# Mutating a minibinder against a HicB-like antitoxin

The starting design is an 85-residue minibinder that the modelling cannot place reliably on its target, a HicB-like antitoxin domain-containing protein from Lactobacillaceae (possibly a single domain of it). All structures and binding outcomes here are computed, not measured in a laboratory.

Target sequence: MVEKKNVLIYPIILHPEDKGYSVEIPDVAGGIWTQGEDMKDAVIMAEDAIGIALADQNEFPEPSELTDIESKTDEIKILVTVDIEEYRRNNPKTIRKNVTVPEYLVKLGKENGINFSQVLTEALKNKLDI

Starting design: QLKNFPFKRFKYLRAFGELVGKEEKLSKEKLLEVMSIIAKKYNIKDVSDEEFLKEFLKSFGKEDFSSDDTLKFYKRDGRPIAFLN

Structure prediction before any mutation:
Amino acid sequence: MVEKKNVLIYPIILHPEDKGYSVEIPDVAGGIWTQGEDMKDAVIMAEDAIGIALADQNEFPEPSELTDIESKTDEIKILVTVDIEEYRRNNPKTIRKNVTVPEYLVKLGKENGINFSQVLTEALKNKLDI
Amino acid sequence: QLKNFPFKRFKYLRAFGELVGKEEKLSKEKLLEVMSIIAKKYNIKDVSDEEFLKEFLKSFGKEDFSSDDTLKFYKRDGRPIAFLN
Repeated sequence: MVEKKNVLIYPIILHPEDKGYSVEIPDVAGGIWTQGEDMKDAVIMAEDAIGIALADQNEFPEPSELTDIESKTDEIKILVTVDIEEYRRNNPKTIRKNVTVPEYLVKLGKENGINFSQVLTEALKNKLDI
Repeated sequence: QLKNFPFKRFKYLRAFGELVGKEEKLSKEKLLEVMSIIAKKYNIKDVSDEEFLKEFLKSFGKEDFSSDDTLKFYKRDGRPIAFLN
């Protein structure tokens, strides 16, 4: 069987507010909350929240069925999808790394406005052929 | 139990976001400090900071919060994203 795409699907609950929605994502990270100015924005914010919570993980929680989610009359239940590999490519995790660089290169780099972190990242990508 | 908390949870989440700024992980001690400030802001009396925090965390699907838990908090375009880790 071919490996499935890394497209995740989760129900979200939109709670109406005076302006827009509060967004509840019950199945991820013990429950995520965010906000959107309208339904489109709420979906975009939900995708970001799911990505933030799951991008560094290899196992993903099971989504609830929409029919199993209790909701009030004014709440809206919808499904959203997240391509988690695409999210990872567009939102790589960064960490601080202390490195040692010859002094003359540091001086020249600073004088020329070089972003050392960006240069290091590109060099690593090239070395790793990614 | 706070009578109006379910109808006000989004207000408390916004107030929470204004107080913590861009912190990524919040300890229980920090959460209690923030909840105390919110309780004063909205004149919430007759509940301990611990009880208020428990009700606030209930809105994230967590009623039990241990000293080893942290709240992860992010802002995107000034809007909060909050969850337990």

Each variant is made from, and compared with, the best design so far, called the reference. Mutations are always in the binder.

## 1. Arg76Tyr and Phe83Met

What follows from changing these two strand residues?

Prediction: Predicted binding is essentially unchanged. Neither design settles into a dependable pose, so there are no contacts to compare. The starting design remains the reference.

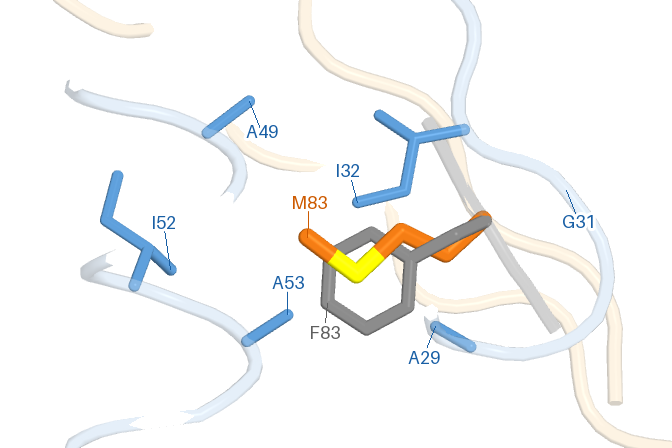
Phe83Met near target Ala29, Ile32, Ile52 and Ala53, with the old side chain gray, the new one orange and target residues blue. Dashes in these pictures mark polar contacts in a single prediction; the text follows the consensus of the predictions, so the two can differ.

## 2. Phe10Tyr and Ala82Ile

What does a hydroxyl in helix 1 do alongside a larger side chain in strand 3?

Prediction: This is a far better predicted binder, and it becomes the reference. A defined pose appears, with binder Tyr10 lying against target Glu17, Tyr21 and Gln35 and making backbone hydrogen bonds to Ser22 and Gln35. Binder Ile82 pairs backbone to backbone with target Trp33.

Isoleucine favors strand conformations and may steady that pairing, but neither mutation can be credited alone.

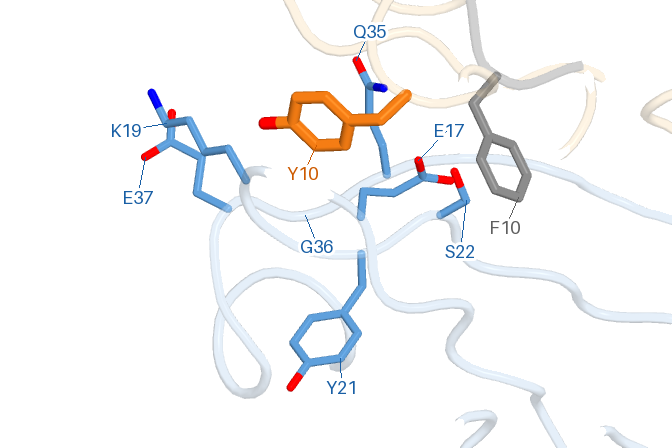
Phe10Tyr with target Glu17, Lys19, Tyr21, Ser22 and Gln35.

## 3. Phe7Tyr and Arg79Asp

How does a loop tyrosine combine with a charge reversal in strand 3?

Prediction: Predicted binding is greatly reduced, and the pose becomes uncertain. In the reference, binder Phe7 touches target Asp18, while binder Arg79 forms a salt bridge with target Asp41 and rests on Met45. Aspartate would probably repel Asp41, although the loop mutation may also contribute.

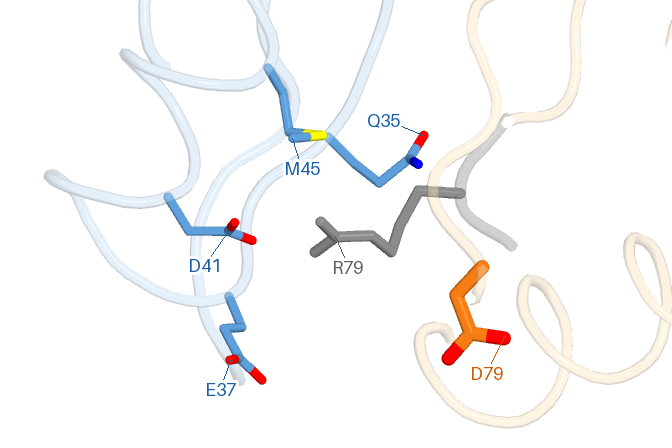
Arg79Asp with target Gln35, Glu37, Asp41 and Met45.

## 4. Lys40Glu

Does reversing a charge in helix 2 matter?

Prediction: Predicted binding stays about the same. Neither side chain keeps contact with the target, which may explain the tolerance. Binder Arg76 loses its packing against target Met45 at no evident cost.

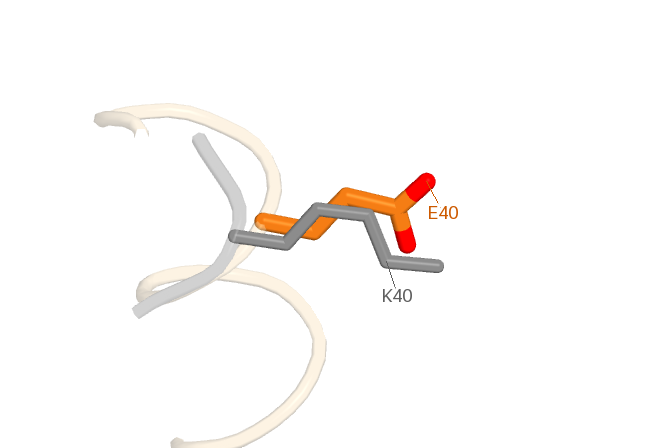
Lys40Glu, with no target residue near enough to draw.

## 5. Tyr74Glu and Arg79Glu

What happens when strands 2 and 3 each receive a glutamate?

Prediction: The variant is a much poorer predicted binder, with no reliable placement. It gives up the binder's Tyr74 ring, which lies on target Ile52, and the Arg79 salt bridge to target Asp41. A carboxylate seems ill suited to either a hydrophobic or an acidic partner, so both mutations may be responsible.

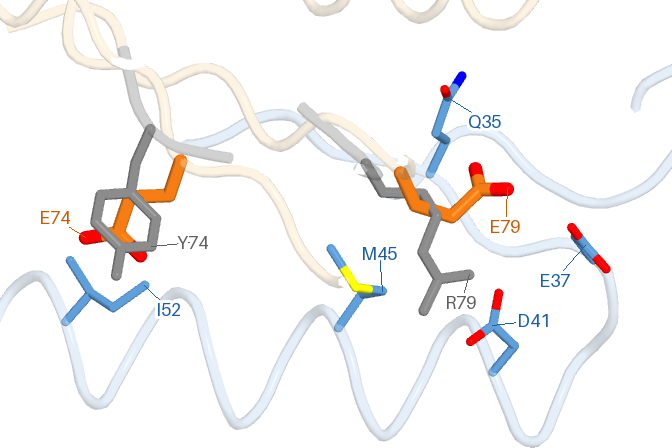
Arg79Glu and Tyr74Glu laid onto the reference pose, with target Glu37, Asp41, Met45 and Ile52.

## 6. Lys8Arg and Ile81Gln

How does the design respond to a different basic loop residue and an amide in strand 3?

Prediction: Predicted binding falls sharply, and no clear pose remains. In the reference, binder Lys8 only grazes target Glu17, whereas binder Ile81 nestles against target Thr34, Met45 and Ala49. Placing polar glutamine on that largely nonpolar patch is the likelier cause, though it is not tested alone.

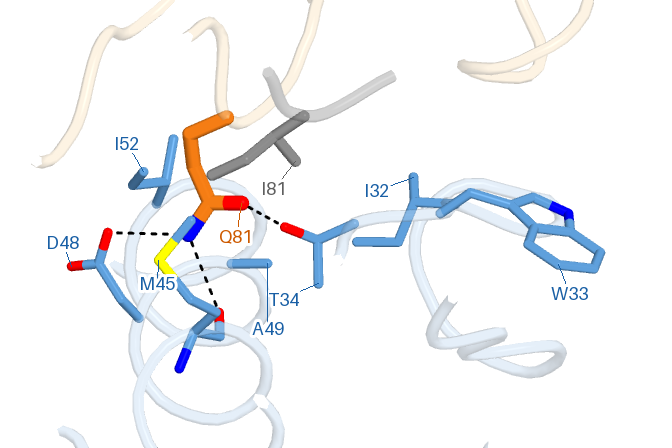
Ile81Gln with target Thr34, Met45, Ala49 and their neighbors.

## 7. Arg14Gln

What is the effect of removing this positive charge from helix 1?

Prediction: There is little change in predicted binding. Arginine and glutamine both just brush target Gln35, suggesting that the charge contributes little.

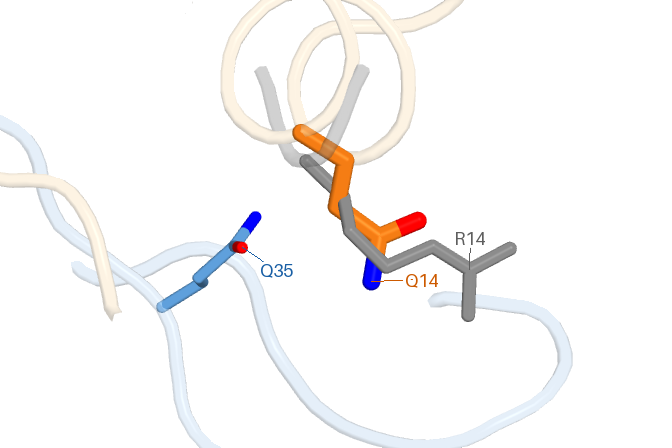
Arg14Gln beside target Gln35.

## 8. Ile81Phe

How does an aromatic ring fare at position 81?

Prediction: Predicted binding is about level, so the reference keeps Ile81. Phenylalanine retains the contacts with target Thr34, Met45 and Ala49 and also reaches Asp48 and Ile52. Binder Arg76 trades target Met45 for Ile52.

Meanwhile, binder Leu84 loses a backbone hydrogen bond with target Ala29, and binder Asn85 leaves target Gly30. The gains and losses may cancel.

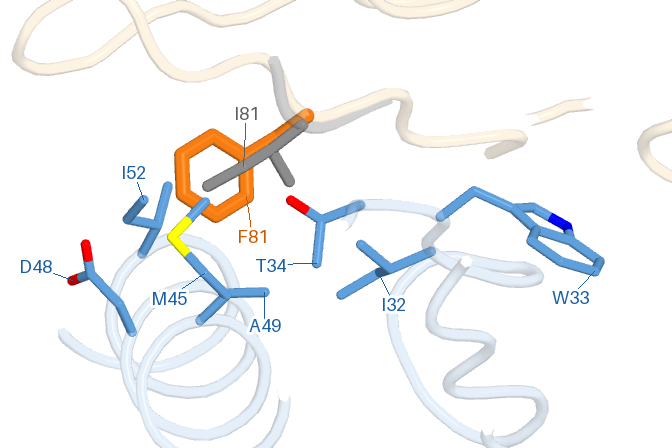
Ile81Phe with target Thr34, Met45, Asp48, Ala49 and Ile52.

## 9. Val20Leu

What comes of a slightly longer hydrophobic side chain in a loop?

Prediction: Predicted binding is improved, and this variant becomes the reference. Neither valine nor leucine touches the target consistently. Elsewhere, binder Tyr10 gains a hydrogen bond to the backbone of target Lys19. Binder Phe60 and Leu84 lose backbone hydrogen bonds to target Trp33 and Ala29, respectively, and binder Arg76 comes off target Met45.

These shifts do not clearly explain the gain, which may arise within the binder's own fold.

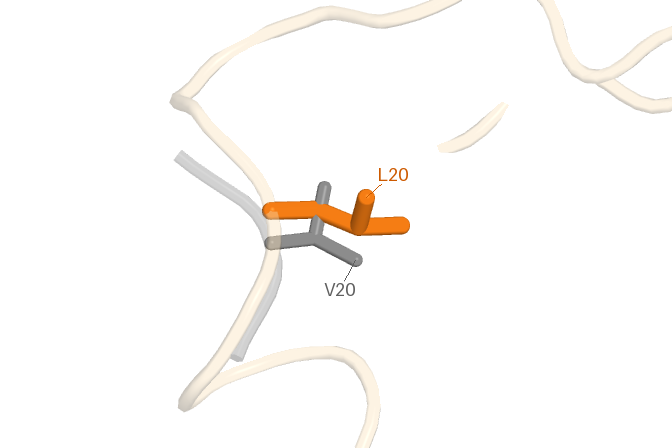
Val20Leu, with no target residue in drawing range.

## 10. Lys40Glu and Leu71Ile

What if the helix 2 charge reversal accompanies an isomer swap in strand 2?

Prediction: The pair leaves predicted binding much as it was. Neither position engages the target steadily, before or after. The hydrogen bond from binder Tyr10 to target Lys19 disappears, suggesting that it is not essential.

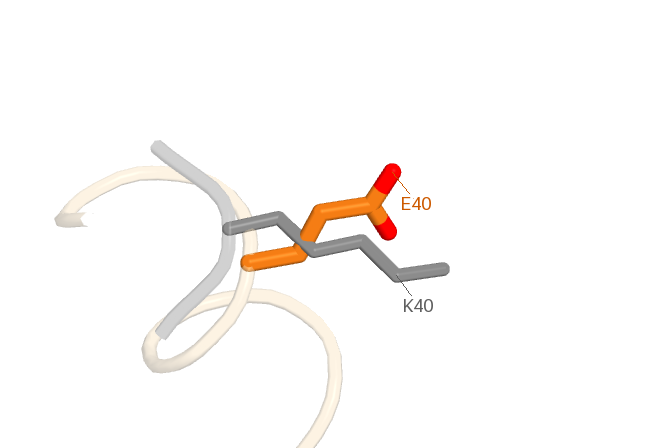
Lys40Glu, too far from the target for any target residue to appear.

## 11. Lys40Glu

How does this mutation behave alone, now that Leu20 is present?

Prediction: Predicted binding is again effectively unchanged. Binder position 40 has no lasting target contact with either charge, and the reference retains lysine.

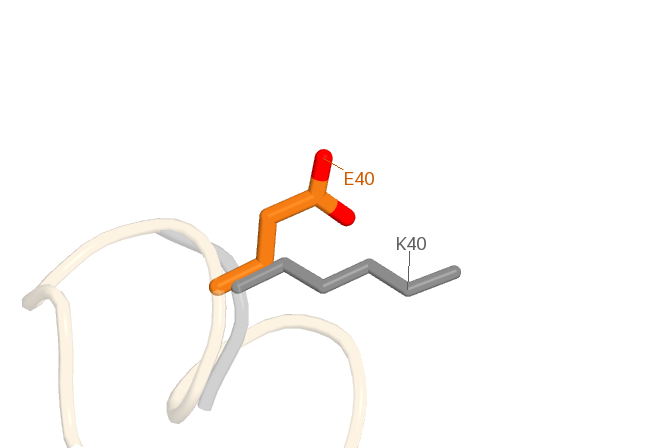
Lys40Glu, shown without nearby target residues.

## 12. Lys11Asp

What does a negative charge next to binder Tyr10 do?

Prediction: It gives a poorer predicted binder. Aspartate forms a salt bridge with target Lys19, where the original lysine has no steady partner. However, binder Tyr10 exchanges its hydrogen bond to Lys19 for contacts with target Glu17 and Gly20, and binder Arg14 and Arg76 lose their packing against target Gln35 and Asp48, respectively. The new ion pair apparently fails to pay for the rearrangement.

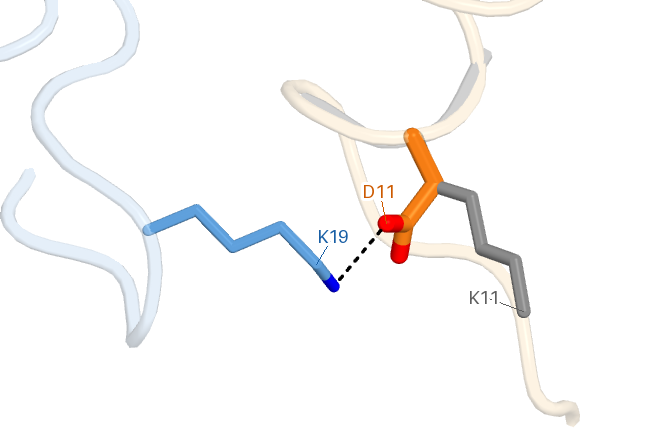
Lys11Asp beside target Lys19.

## 13. Asp68Glu

Does lengthening an acidic loop residue make a difference?

Prediction: Predicted binding is reduced. Neither residue holds a target contact, so the effect is presumably indirect. Binder Leu84 stops packing against target Gly31 and Trp33, and binder Asn85 loses its backbone pairing with target Ala29. A new contact between binder Arg9 and target Ser22 does not appear to compensate.

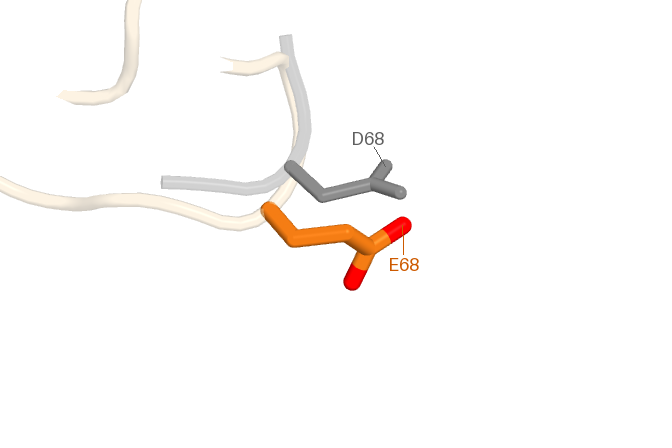
Asp68Glu, with no target residue close enough to show.

## 14. Tyr10Phe and Ile82Ala

What happens when these positions return to their starting residues?

Prediction: The result is a far poorer predicted binder. Phe10 still meets target Glu17, Tyr21 and Gln35, but the hydrogen bonds to Lys19 and Ser22 are gone. Ala82 keeps the backbone pairing with target Trp33.

Binder Arg14, Leu84 and Asn85 lose contacts with target Gln35, Gly31 and Ala29, respectively, while binder Arg9 gains one with target His15. The pair matters with Leu20 present too, but each mutation's share remains unknown.

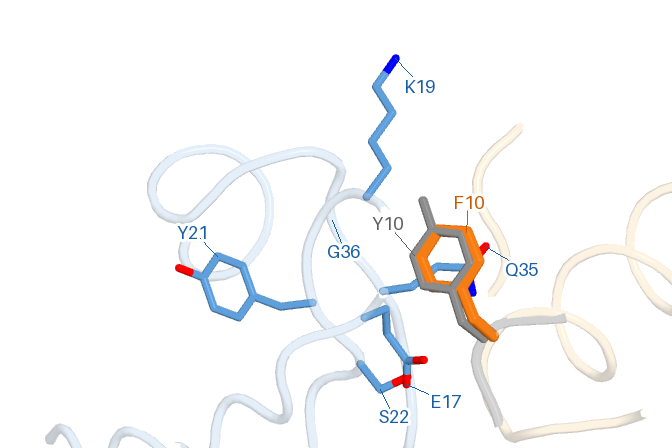
Tyr10Phe with target Glu17, Lys19, Tyr21, Ser22 and Gln35.

## 15. Leu84Asn

How does a polar residue of similar size compare with leucine near the binder's C-terminus?

Prediction: Predicted binding is strongly reduced. Asparagine preserves the backbone hydrogen bond and packing with target Gly31 but loses leucine's contact with target Trp33. Binder Arg14 also leaves target Gln35. Nonpolar contact with the tryptophan is probably what asparagine cannot replace.

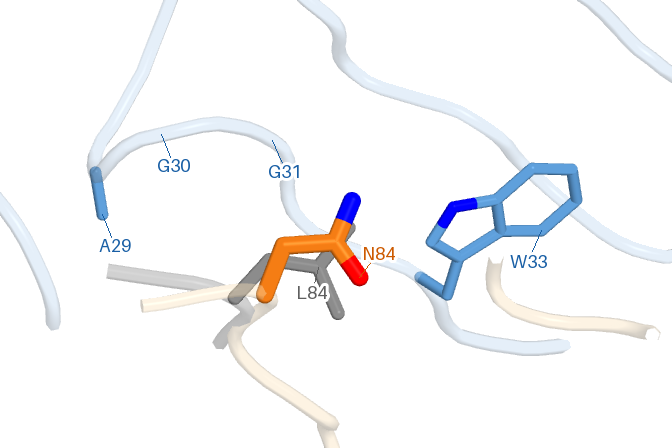
Leu84Asn with target Ala29, Gly30, Gly31 and Trp33.

## 16. Lys8His and Leu13Ser

What results from a histidine in the loop and a serine in helix 1?

Prediction: Predicted binding drops steeply. Binder Leu13 spans target Trp33, Thr34 and Gln35, whereas serine offers only a hydrogen bond to Gln35. Binder His8 gives up lysine's faint contact with target Glu17. Binder Tyr10 also loses target Tyr21 and Ser22, and binder Arg14 loses Gln35. Removing leucine's broad contact is the more plausible cause, though the mutations are not separated.

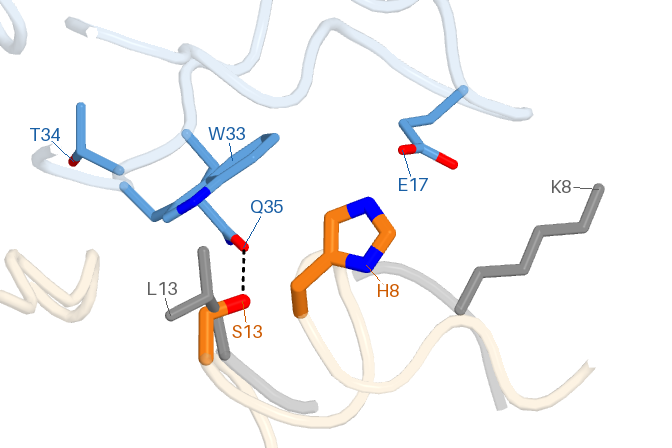
Leu13Ser and Lys8His with target Glu17, Trp33, Thr34 and Gln35.

## The final design and what the target wants

The best design is variant 9, which carries Phe10Tyr, Val20Leu and Ala82Ile. It is a far better predicted binder than the start, with a confidently modelled interface.

Final design: QLKNFPFKRYKYLRAFGELLGKEEKLSKEKLLEVMSIIAKKYNIKDVSDEEFLKEFLKSFGKEDFSSDDTLKFYKRDGRPIIFLN

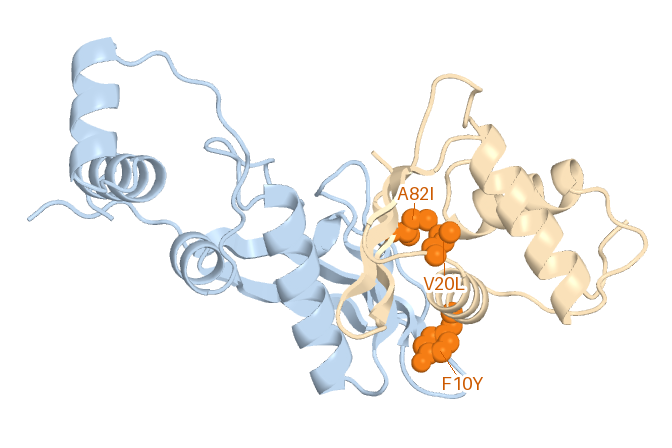
The final complex, with the target pale blue, the binder pale orange and side chains that differ from the start as orange spheres.

The predictions favor a binder that pairs its backbone with target Ala29, Gly31 and Trp33, here through binder Asn85, Leu84 and Ile82. They also favor keeping Ile82 together with Tyr10, which lies against target Glu17, Tyr21 and Gln35.

Around this pairing, the models favor hydrophobic side chains. Binder Leu13, Phe60 and Leu84 gather on target Trp33. Binder Tyr74, Phe83 and either isoleucine or phenylalanine at 81 cover the target's helical patch of Met45, Ala49, Ile52 and Ala53. Binder Arg79 and Arg76 supply positive partners for target Asp41 and Asp48, although neither is tested alone.

The predictions argue against asparagine at binder position 84 and, from paired mutations only, against polar residues at 13 and 81 or acids at 74 and 79. Lysine is preferred to aspartate at 11, while 14 and 40 tolerate the changes tried. Away from the interface, the models favor Leu20 and Asp68, so direct contacts alone are an incomplete guide to predicted binding.